# Designing a minibinder against EP364R

The target was the ERCC4 domain-containing protein EP364R, or possibly a single domain of it, and the binder was a 79-residue miniprotein.

Target sequence: MYKIVVDSREQKPLWKKNLIVKKLDVGDYSIEGYENKIAIERKSLSDLFGTLGGGHKRFKKELERAESYEYFAIVIEGNYRSIRDKKFEGSFYCKMKGYVIIKILFTLHMKYKINFFMVNDRNEAKSVIKSLFNTYITLQ

Starting binder sequence: DDLEEARFWLEVFFSIYYDFKEDYDNGDISDEQIDAAKNVLSILDEDFSEELIESTGYSPERLEALEIMKEIVEELENQ

The predicted pose of the binder on its target:
Amino acid sequence: MYKIVVDSREQKPLWKKNLIVKKLDVGDYSIEGYENKIAIERKSLSDLFGTLGGGHKRFKKELERAESYEYFAIVIEGNYRSIRDKKFEGSFYCKMKGYVIIKILFTLHMKYKINFFMVNDRNEAKSVIKSLFNTYITLQ
Amino acid sequence: DDLEEARFWLEVFFSIYYDFKEDYDNGDISDEQIDAAKNVLSILDEDFSEELIESTGYSPERLEALEIMKEIVEELENQ
Repeated sequence: MYKIVVDSREQKPLWKKNLIVKKLDVGDYSIEGYENKIAIERKSLSDLFGTLGGGHKRFKKELERAESYEYFAIVIEGNYRSIRDKKFEGSFYCKMKGYVIIKILFTLHMKYKINFFMVNDRNEAKSVIKSLFNTYITLQ
Repeated sequence: DDLEEARFWLEVFFSIYYDFKEDYDNGDISDEQIDAAKNVLSILDEDFSEELIESTGYSPERLEALEIMKEIVEELENQ
């Protein structure tokens, strides 16, 4: 059994119980004892557009820190069509265009070997993150 | 560094440009593609000097795509 670590800056954690809260150097979620080896970043679509647009330089610094990690992935709370068409709650406030965000995401995936998963909602995000952590632990 | 950032945005630009130019040449360009072209061009123009862009290692012939896309966008917006 392992305990999930949540970054202290995550305002709405996916789990409410059995968490360790601490500052993480990479991502929003990790595993106790593996905080410098595995990390998962959770992104709403509004967060994704902000991160890849105006927040791009800060995000690249995080990716540089993640280079020494055994595993890093982004769990995106939205699907391809919602990104491409900018069809989501809060999209009015996003300056980046959906086609540009798609091209950035694929560029990051291929050039920087960043894993990502598109999920439909927070419950799916929980399931995917838990499955990734279960698999990581099994492979240790 | 600024040079690596410029290279990254140029790679994104070239990916957009490839689709944009093909669809423009076929008469099949969309408003969404025009908006995306404007978006990436704005980022490149605002964040990076012409000297920095020229320092990325892309040939002048490849970098000509920046002006080509700007000209096409202007043409399409004047119709």

The target site comprised a helical surface running from Tyr99 to Tyr112, the loop from Lys95 to Lys97, and neighboring residues including His56, Lys60, Arg84 and Asp85. The binder faced it with helices 1 and 2.

All structures and binding outcomes were computed from models, not measured. Each design was compared with the parent sequence, meaning the best one found up to that point. Below, residues numbered under 50 are the binder's and the rest are the target's.

## Glu32Asp/Asn39Leu

On helix 2, Glu32 had no steady target contact, while Asn39 hydrogen-bonded to the backbone of the target's Lys97 and lay against Lys97 and Val100. Predicted affinity fell, and the design could not be placed reliably. Leucine cannot form side-chain hydrogen bonds, a plausible cause, although the two changes were not separated.

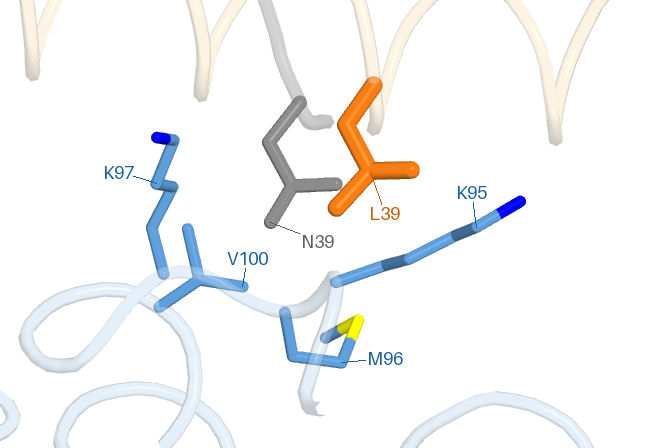
Asn39Leu near the target's Lys95, Met96, Lys97 and Val100, with the old side chain gray, the new one orange and target residues blue. These views use one predicted model apiece and draw its polar contacts as dashes; the text follows the consensus of the predictions, so the two can differ.

## Phe8Met/Trp9Leu

Phe8, on helix 1, rested against the target's His56, Ile104, Thr107, Leu108 and Tyr112. Its neighbor Trp9 touched His56, Met96 and Ile104. The modelled interaction became far weaker, with no dependable binding arrangement. Both replacements were hydrophobic, suggesting that this patch needed the shape of at least one of the rings.

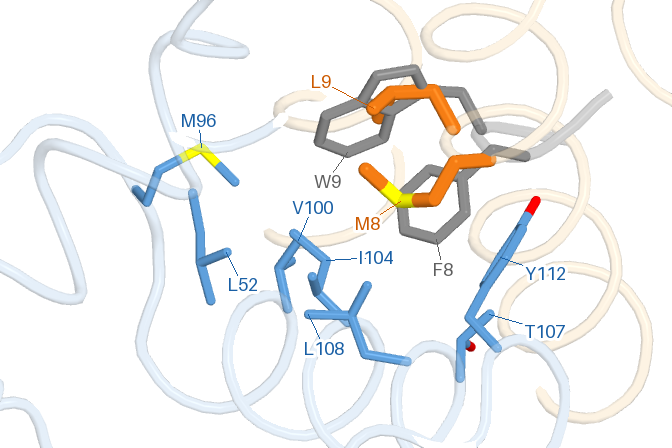
Phe8Met/Trp9Leu with the target's Met96, Ile104, Thr107, Leu108 and Tyr112.

## Ile16Trp/Ala36Pro

Ile16 of helix 1 met the target's Val100 and Lys103, and Ala36 of helix 2 met Tyr99. The calculation strongly disfavored this pair and left the binder's position uncertain. Tryptophan may have crowded the interface, or proline, which lacks a backbone amide hydrogen, may have disrupted helix 2.

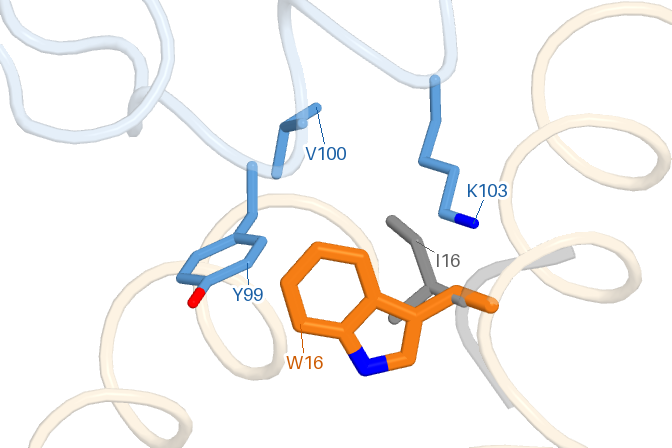
Ile16Trp, overlaid on the parent complex, with the target's Tyr99, Val100 and Lys103.

## Glu4Gln/Glu5Val

Near the start of helix 1, Glu4 grazed the target's Lys60, while Glu5 hydrogen-bonded to His56 and touched Lys57. Predicted affinity hardly moved. Gln4 brushed Lys60 and Glu64, and Val5 leaned on Lys60. The binder's Phe8 lost His56 and Trp9 lost Met96, but new hydrogen bonds from Glu11 to Tyr112 and from Asp47 to His56 may have compensated.

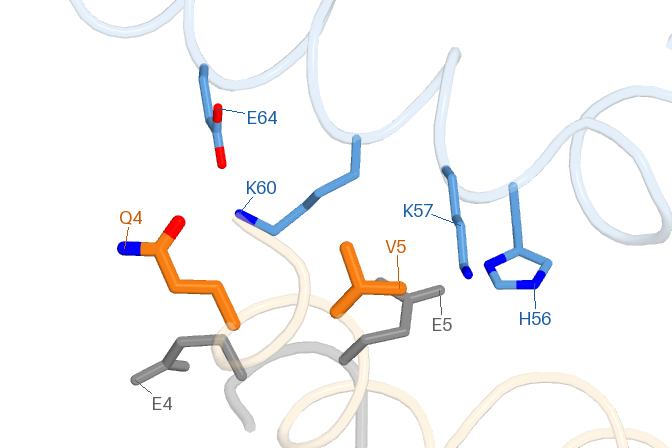
Glu4Gln/Glu5Val with the target's His56, Lys57, Lys60 and Glu64.

## Phe8Ile/Trp9His

These changes replaced the two rings that flanked the target's Ile104 and His56. The design was predicted to bind much more weakly, and no reliable complex emerged. Branched isoleucine probably could not cover the surface that phenylalanine did, and histidine is smaller and more polar than tryptophan.

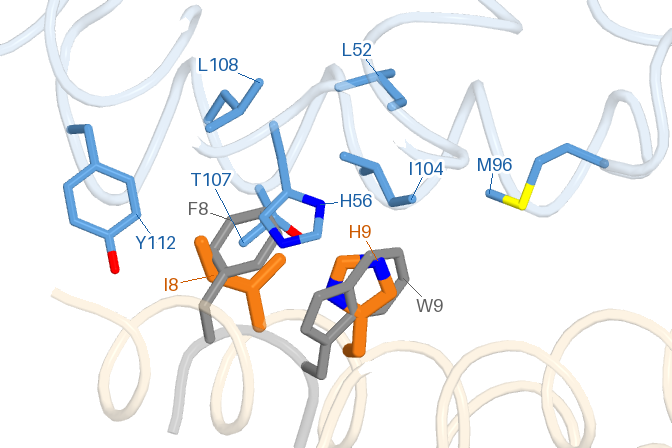
Phe8Ile/Trp9His with the target's His56, Met96, Ile104, Leu108 and Tyr112.

## Glu5Tyr/Ser15Asp

In the parent sequence, Glu5 hydrogen-bonded to the target's His56, and Ser15, farther along helix 1, only skimmed Lys103. The result was inferior by the score.

Tyr5 hydrogen-bonded to His56 and touched Lys60, and Asp15 formed a salt bridge with Lys103. Other contacts appeared, including an Asp35–Lys97 salt bridge. However, the binder's Asp19 lost its bridge to Lys103, Phe8 left His56 and Trp9 left Met96. Asp15 may simply have taken over an existing partner, though the contacts did not clearly explain the decline.

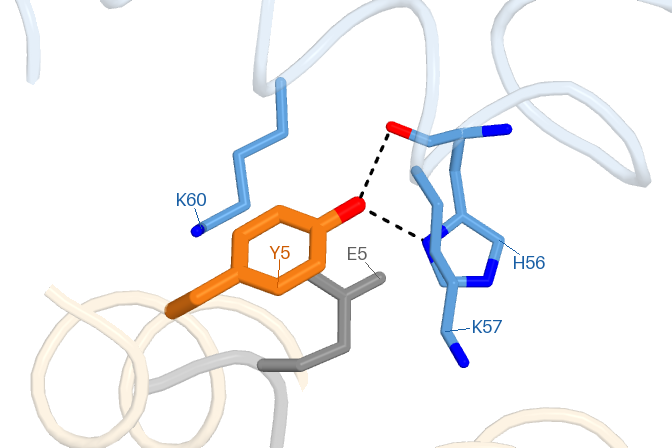
Glu5Tyr with the target's His56, Lys57 and Lys60.

## Glu5Asp/Trp9Lys

Glu5 reached the target's His56 and Lys57, and Trp9 covered His56, Met96 and Ile104. The modelled interaction stayed about as strong. Both new side chains made only glancing contacts. Elsewhere, Ser15 settled against Lys103, while Phe8 lost His56 and Asp35 lost Lys97. The tryptophan thus appeared dispensable here, pointing to Phe8 as the likelier source of the earlier aromatic losses.

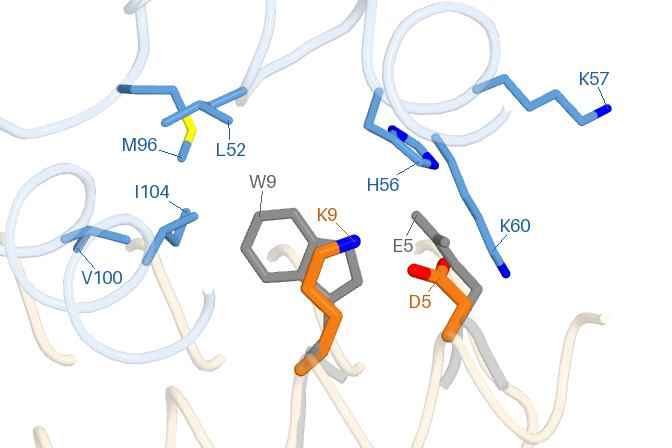
Glu5Asp/Trp9Lys with the target's His56, Lys60, Met96 and Ile104.

## Asp2Ser/Val12Tyr

Asp2, at the tip of helix 1, had no lasting target contact, whereas Val12 sat directly against the target's Ile104. Predicted affinity dropped sharply, and the model found no convincing placement. The likelier explanation was that tyrosine did not fit where valine had lain between the helices of the two proteins.

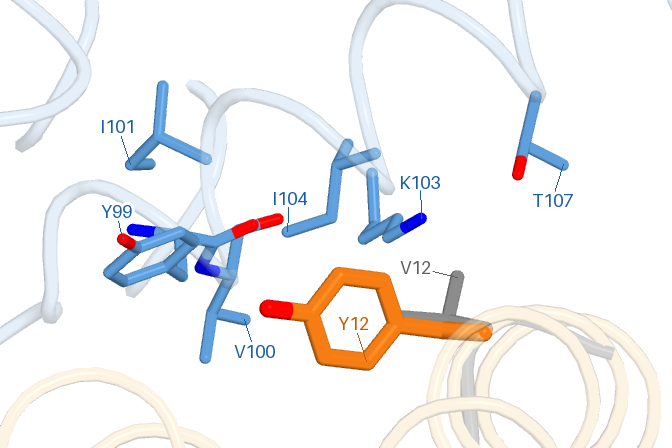
Val12Tyr, overlaid on the parent complex, with the target's Val100, Lys103, Ile104 and Thr107.

## Val12Leu/Ala36Trp

Both changes enlarged small side chains: Val12 faced the target's Ile104, and Ala36 faced Tyr99. This design was far inferior by the score and lacked a trustworthy pose. Added bulk at either position could have held the binder away from the target, so leucine alone could not be judged.

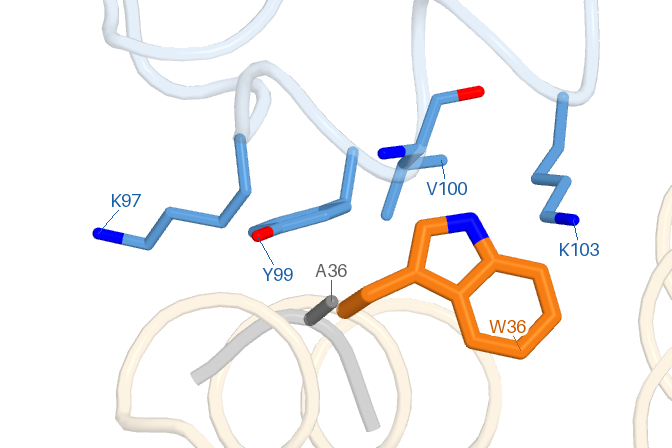
Ala36Trp, overlaid on the parent complex, with the target's Lys97, Tyr99, Val100 and Lys103.

## Phe8Thr/Asn39Glu

Phe8 occupied the patch around the target's Ile104 and Leu108, and Asn39 bonded to the Lys97 backbone. The modelled interaction weakened greatly, leaving the docking uncertain. Threonine offers little hydrophobic surface, and glutamate, despite the nearby lysines, cannot donate a hydrogen bond as an amide can. Either could have contributed.

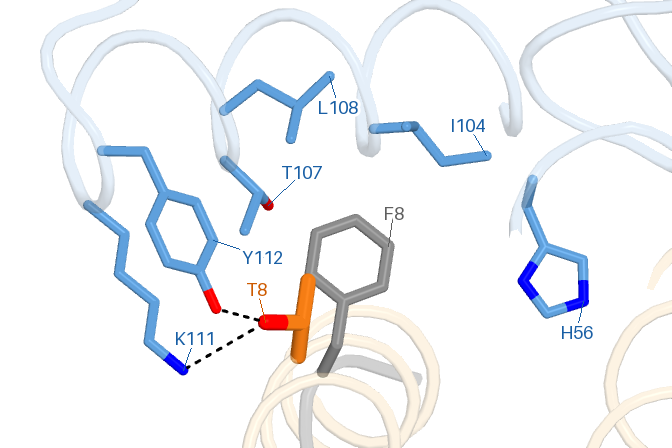
Phe8Thr with the target's His56, Ile104, Thr107, Leu108 and Tyr112.

## Glu11Asp/Glu32Gln

Glu11, on helix 1, formed a salt bridge with the target's Lys111, while Glu32 had no regular partner. Predicted affinity rose, and this design became the parent sequence.

Asp11 kept the bridge with a shorter side chain, Gln32 lightly touched Asp85, and the binder's Glu4 gained a salt bridge to Lys60. Removing a negative charge near Asp85 may have relieved repulsion, but neither change could be credited alone.

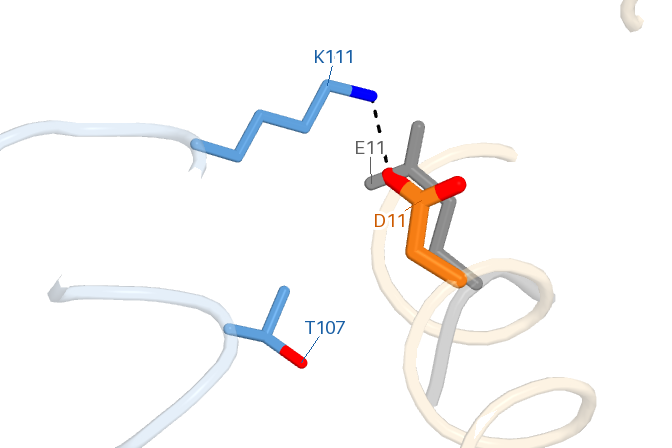
Glu11Asp with the target's Thr107 and Lys111.

## Phe8Met/Ala36Phe

This design removed the ring that lay on the target's Ile104 and Leu108 and added one at Ala36, opposite Tyr99. It was heavily disfavored by the calculation, which gave no reliable arrangement. Flexible methionine may have filled the patch poorly, and phenylalanine may have exceeded the room beside Tyr99.

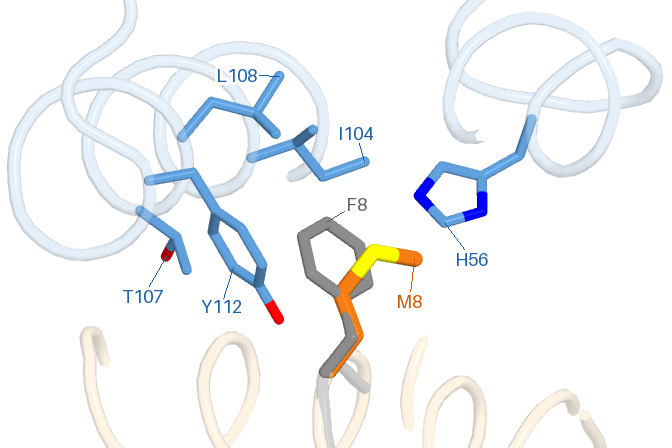
Phe8Met, overlaid on the parent complex, with the target's His56, Ile104, Thr107, Leu108 and Tyr112.

## Phe8Asn/Ala36Ile

The same positions were changed again: Phe8 on the target's hydrophobic patch and Ala36 against Tyr99. Predicted affinity fell steeply, and the binder's placement was unresolved. Asparagine would put a polar amide against nonpolar residues, while isoleucine would add branching where a methyl group had sufficed.

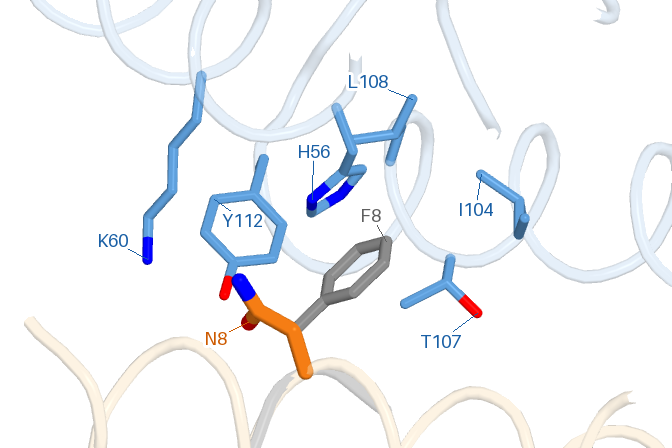
Phe8Asn, overlaid on the parent complex, with the target's His56, Ile104, Leu108 and Tyr112.

## Glu4Met/Gln32Asn

Glu4 now paired with the target's Lys60 but also lay close to the like-charged Glu64, and Gln32 just reached Asp85. The calculation found little difference from the parent sequence. Met4 only grazed Lys60, Asn32 had no steady contact, and Asp19 came to rest on Tyr99. Losing an attraction and a repulsion together may have balanced out at position 4.

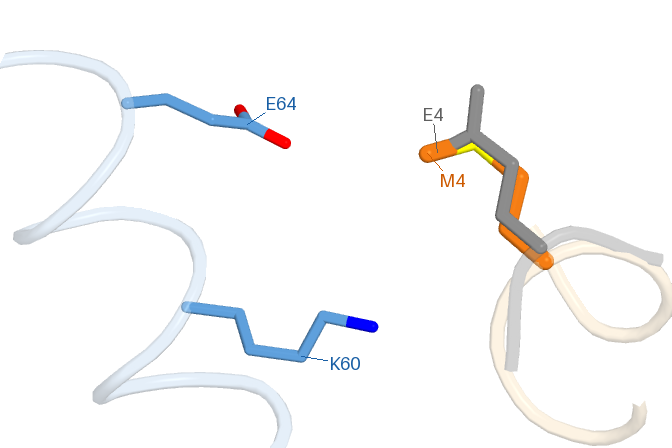
Glu4Met with the target's Lys60 and Glu64.

## Gln33Leu/Val40Ile

Neither Gln33 nor Val40, both on helix 2, touched the target consistently. The design was predicted to bind more tightly, and both changes were carried forward.

Leu33 lay against the target's Tyr99, a suitable ring for a hydrophobic side chain, and Gln32 gained a hydrogen bond to Asp85. Glu4 no longer sat close to Glu64, and Asp11 lost its packing against Lys111. Ile40 stayed clear of the target, so Leu33 offered the more direct explanation, although an effect within the binder remained possible.

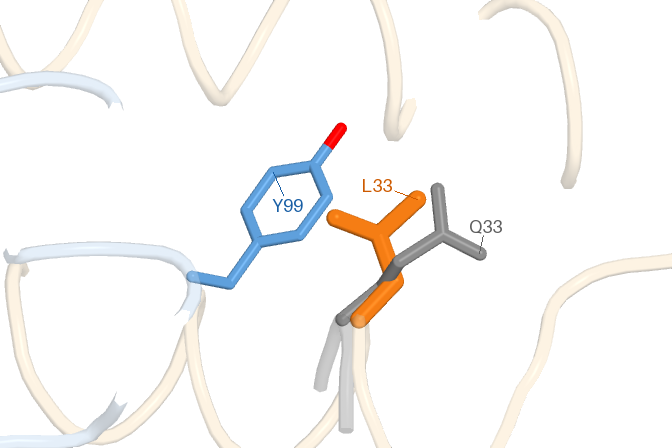
Gln33Leu with the target's Tyr99.

## Gln32Glu/Asp47Asn

Gln32 by now hydrogen-bonded to the target's Asp85 and the backbone of Arg84, while Asp47, later in helix 2, had no steady partner. Predicted affinity was essentially unchanged. Neither new residue held a target contact, but the binder's Ser15 gained a hydrogen bond to Lys103. The Gln32 bonds were apparently replaceable in this setting.

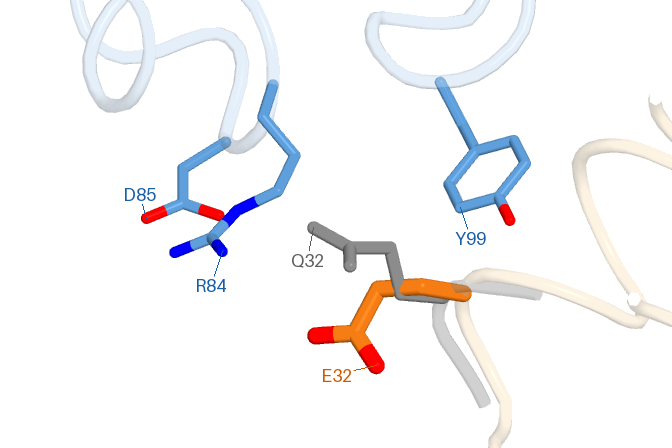
Gln32Glu with the target's Arg84, Asp85 and Tyr99.

## Asp2Glu/Ile16Leu

Asp2 lay away from the target, and Ile16 rested on its Val100 and Lys103. The design was level with the parent sequence by the score. Glu2 remained unengaged, and Leu16 kept Lys103 while exchanging Val100 for Tyr99. Val12 and Gln32 gained packing contacts, but Gln32 and Asp19 lost hydrogen bonds. Position 16 seemed to accept another aliphatic residue of the same size.

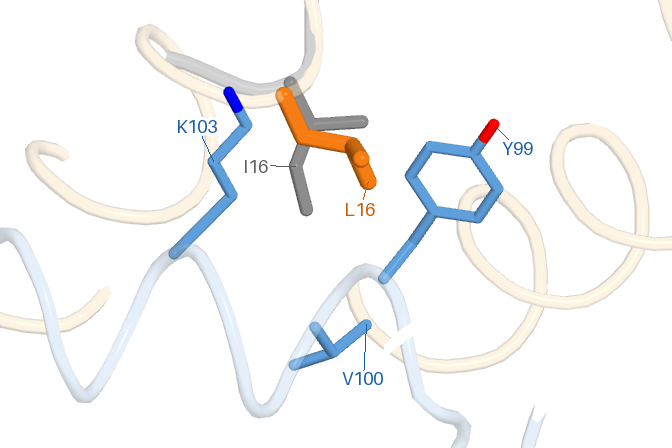
Ile16Leu with the target's Tyr99, Val100 and Lys103.

## Glu5Asp/Asn39Gln

In this parent sequence, Glu5 touched the target's Lys57, and Asn39 bonded to the Lys97 backbone while contacting Lys97 and Val100. The modelled interaction grew stronger, and the pair was retained.

Asp5 formed a salt bridge with Lys60. Gln39 hydrogen-bonded to the backbone of both Lys95 and Lys97 and lay against Met96, which the binder's Ile43 no longer touched. The longer amide probably reached more of the loop. Glu5Asp had earlier been neutral alongside Trp9Lys, but without this bridge, so either change may have helped.

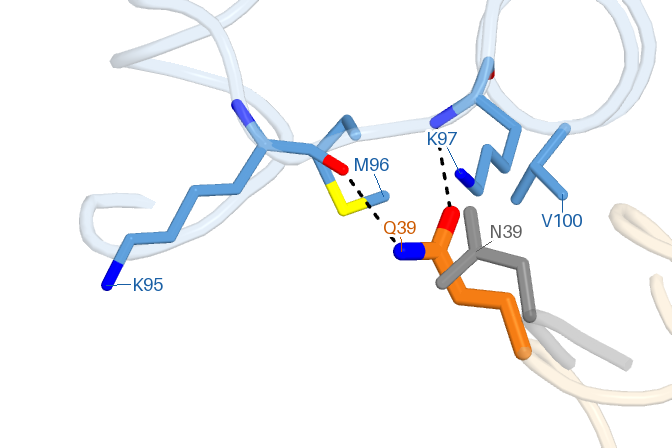
Asn39Gln with the target's Lys95, Met96, Lys97 and Val100.

## Leu10Ser/Gln32Glu

Leu10, on helix 1, had no steady target contact. Gln32 bonded to the target's Arg84 backbone and Asp85 and touched Tyr99. The design was predicted to bind far more weakly, and neither new residue engaged the target. Because Gln32Glu had been tolerated in an earlier pairing, suspicion fell on Leu10Ser, which may have loosened the binder's own hydrophobic packing. That remained an inference, as the parent sequence also differed.

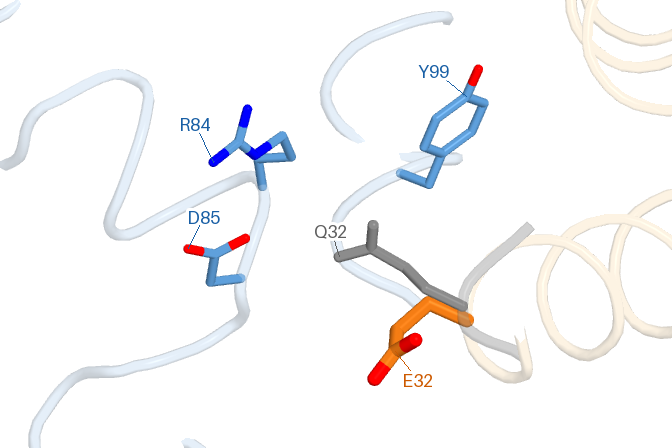
Gln32Glu with the target's Arg84, Asp85 and Tyr99.

## The final design

The best design carried Glu5Asp/Glu11Asp/Glu32Gln/Gln33Leu/Asn39Gln/Val40Ile. It was predicted to bind far more tightly than the starting binder, and its interface was modelled with confidence.

Final binder sequence: DDLEDARFWLDVFFSIYYDFKEDYDNGDISDQLIDAAKQILSILDEDFSEELIESTGYSPERLEALEIMKEIVEELENQ

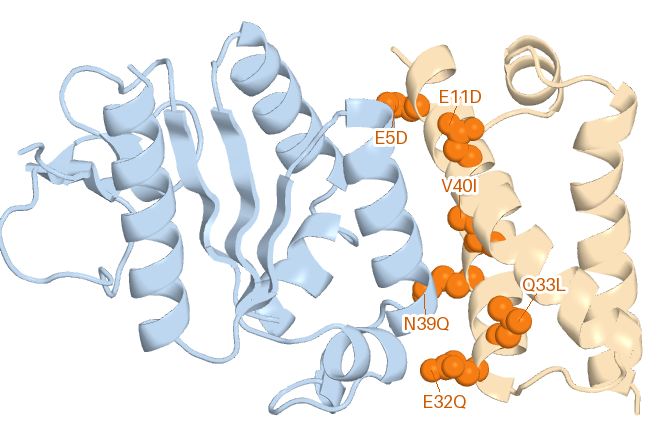
The final complex, with the target pale blue, the binder pale orange and side chains that differ from the start as orange spheres.

## What the target wants from a binder

The predictions favored a closely fitted hydrophobic center. On helix 1, Phe8 covered the target's Ile104, Thr107 and Leu108, and every design that replaced it scored far lower, though always with a second change. Beside it, the calculation favored compact Val12 and accepted isoleucine or leucine at position 16. Trp9 contributed contacts but appeared less critical. On helix 2, small Ala36 and hydrophobic Leu33 suited the target's Tyr99.

Around this center, the favored design matched acids to the target's lysines: Asp5 to Lys60, Asp11 to Lys111 and Asp19 to Lys103. It used neutral amides for backbone hydrogen bonds, with Gln39 on the loop from Lys95 to Lys97 and, less decisively, Gln32 at Arg84 and the adjacent Asp85.

With the caution that all changes came in pairs, the predictions argued against removing the ring at position 8, enlarging positions 12 or 36, placing tryptophan at 16 or proline in helix 2, giving up the amide at 39, and making Leu10 polar.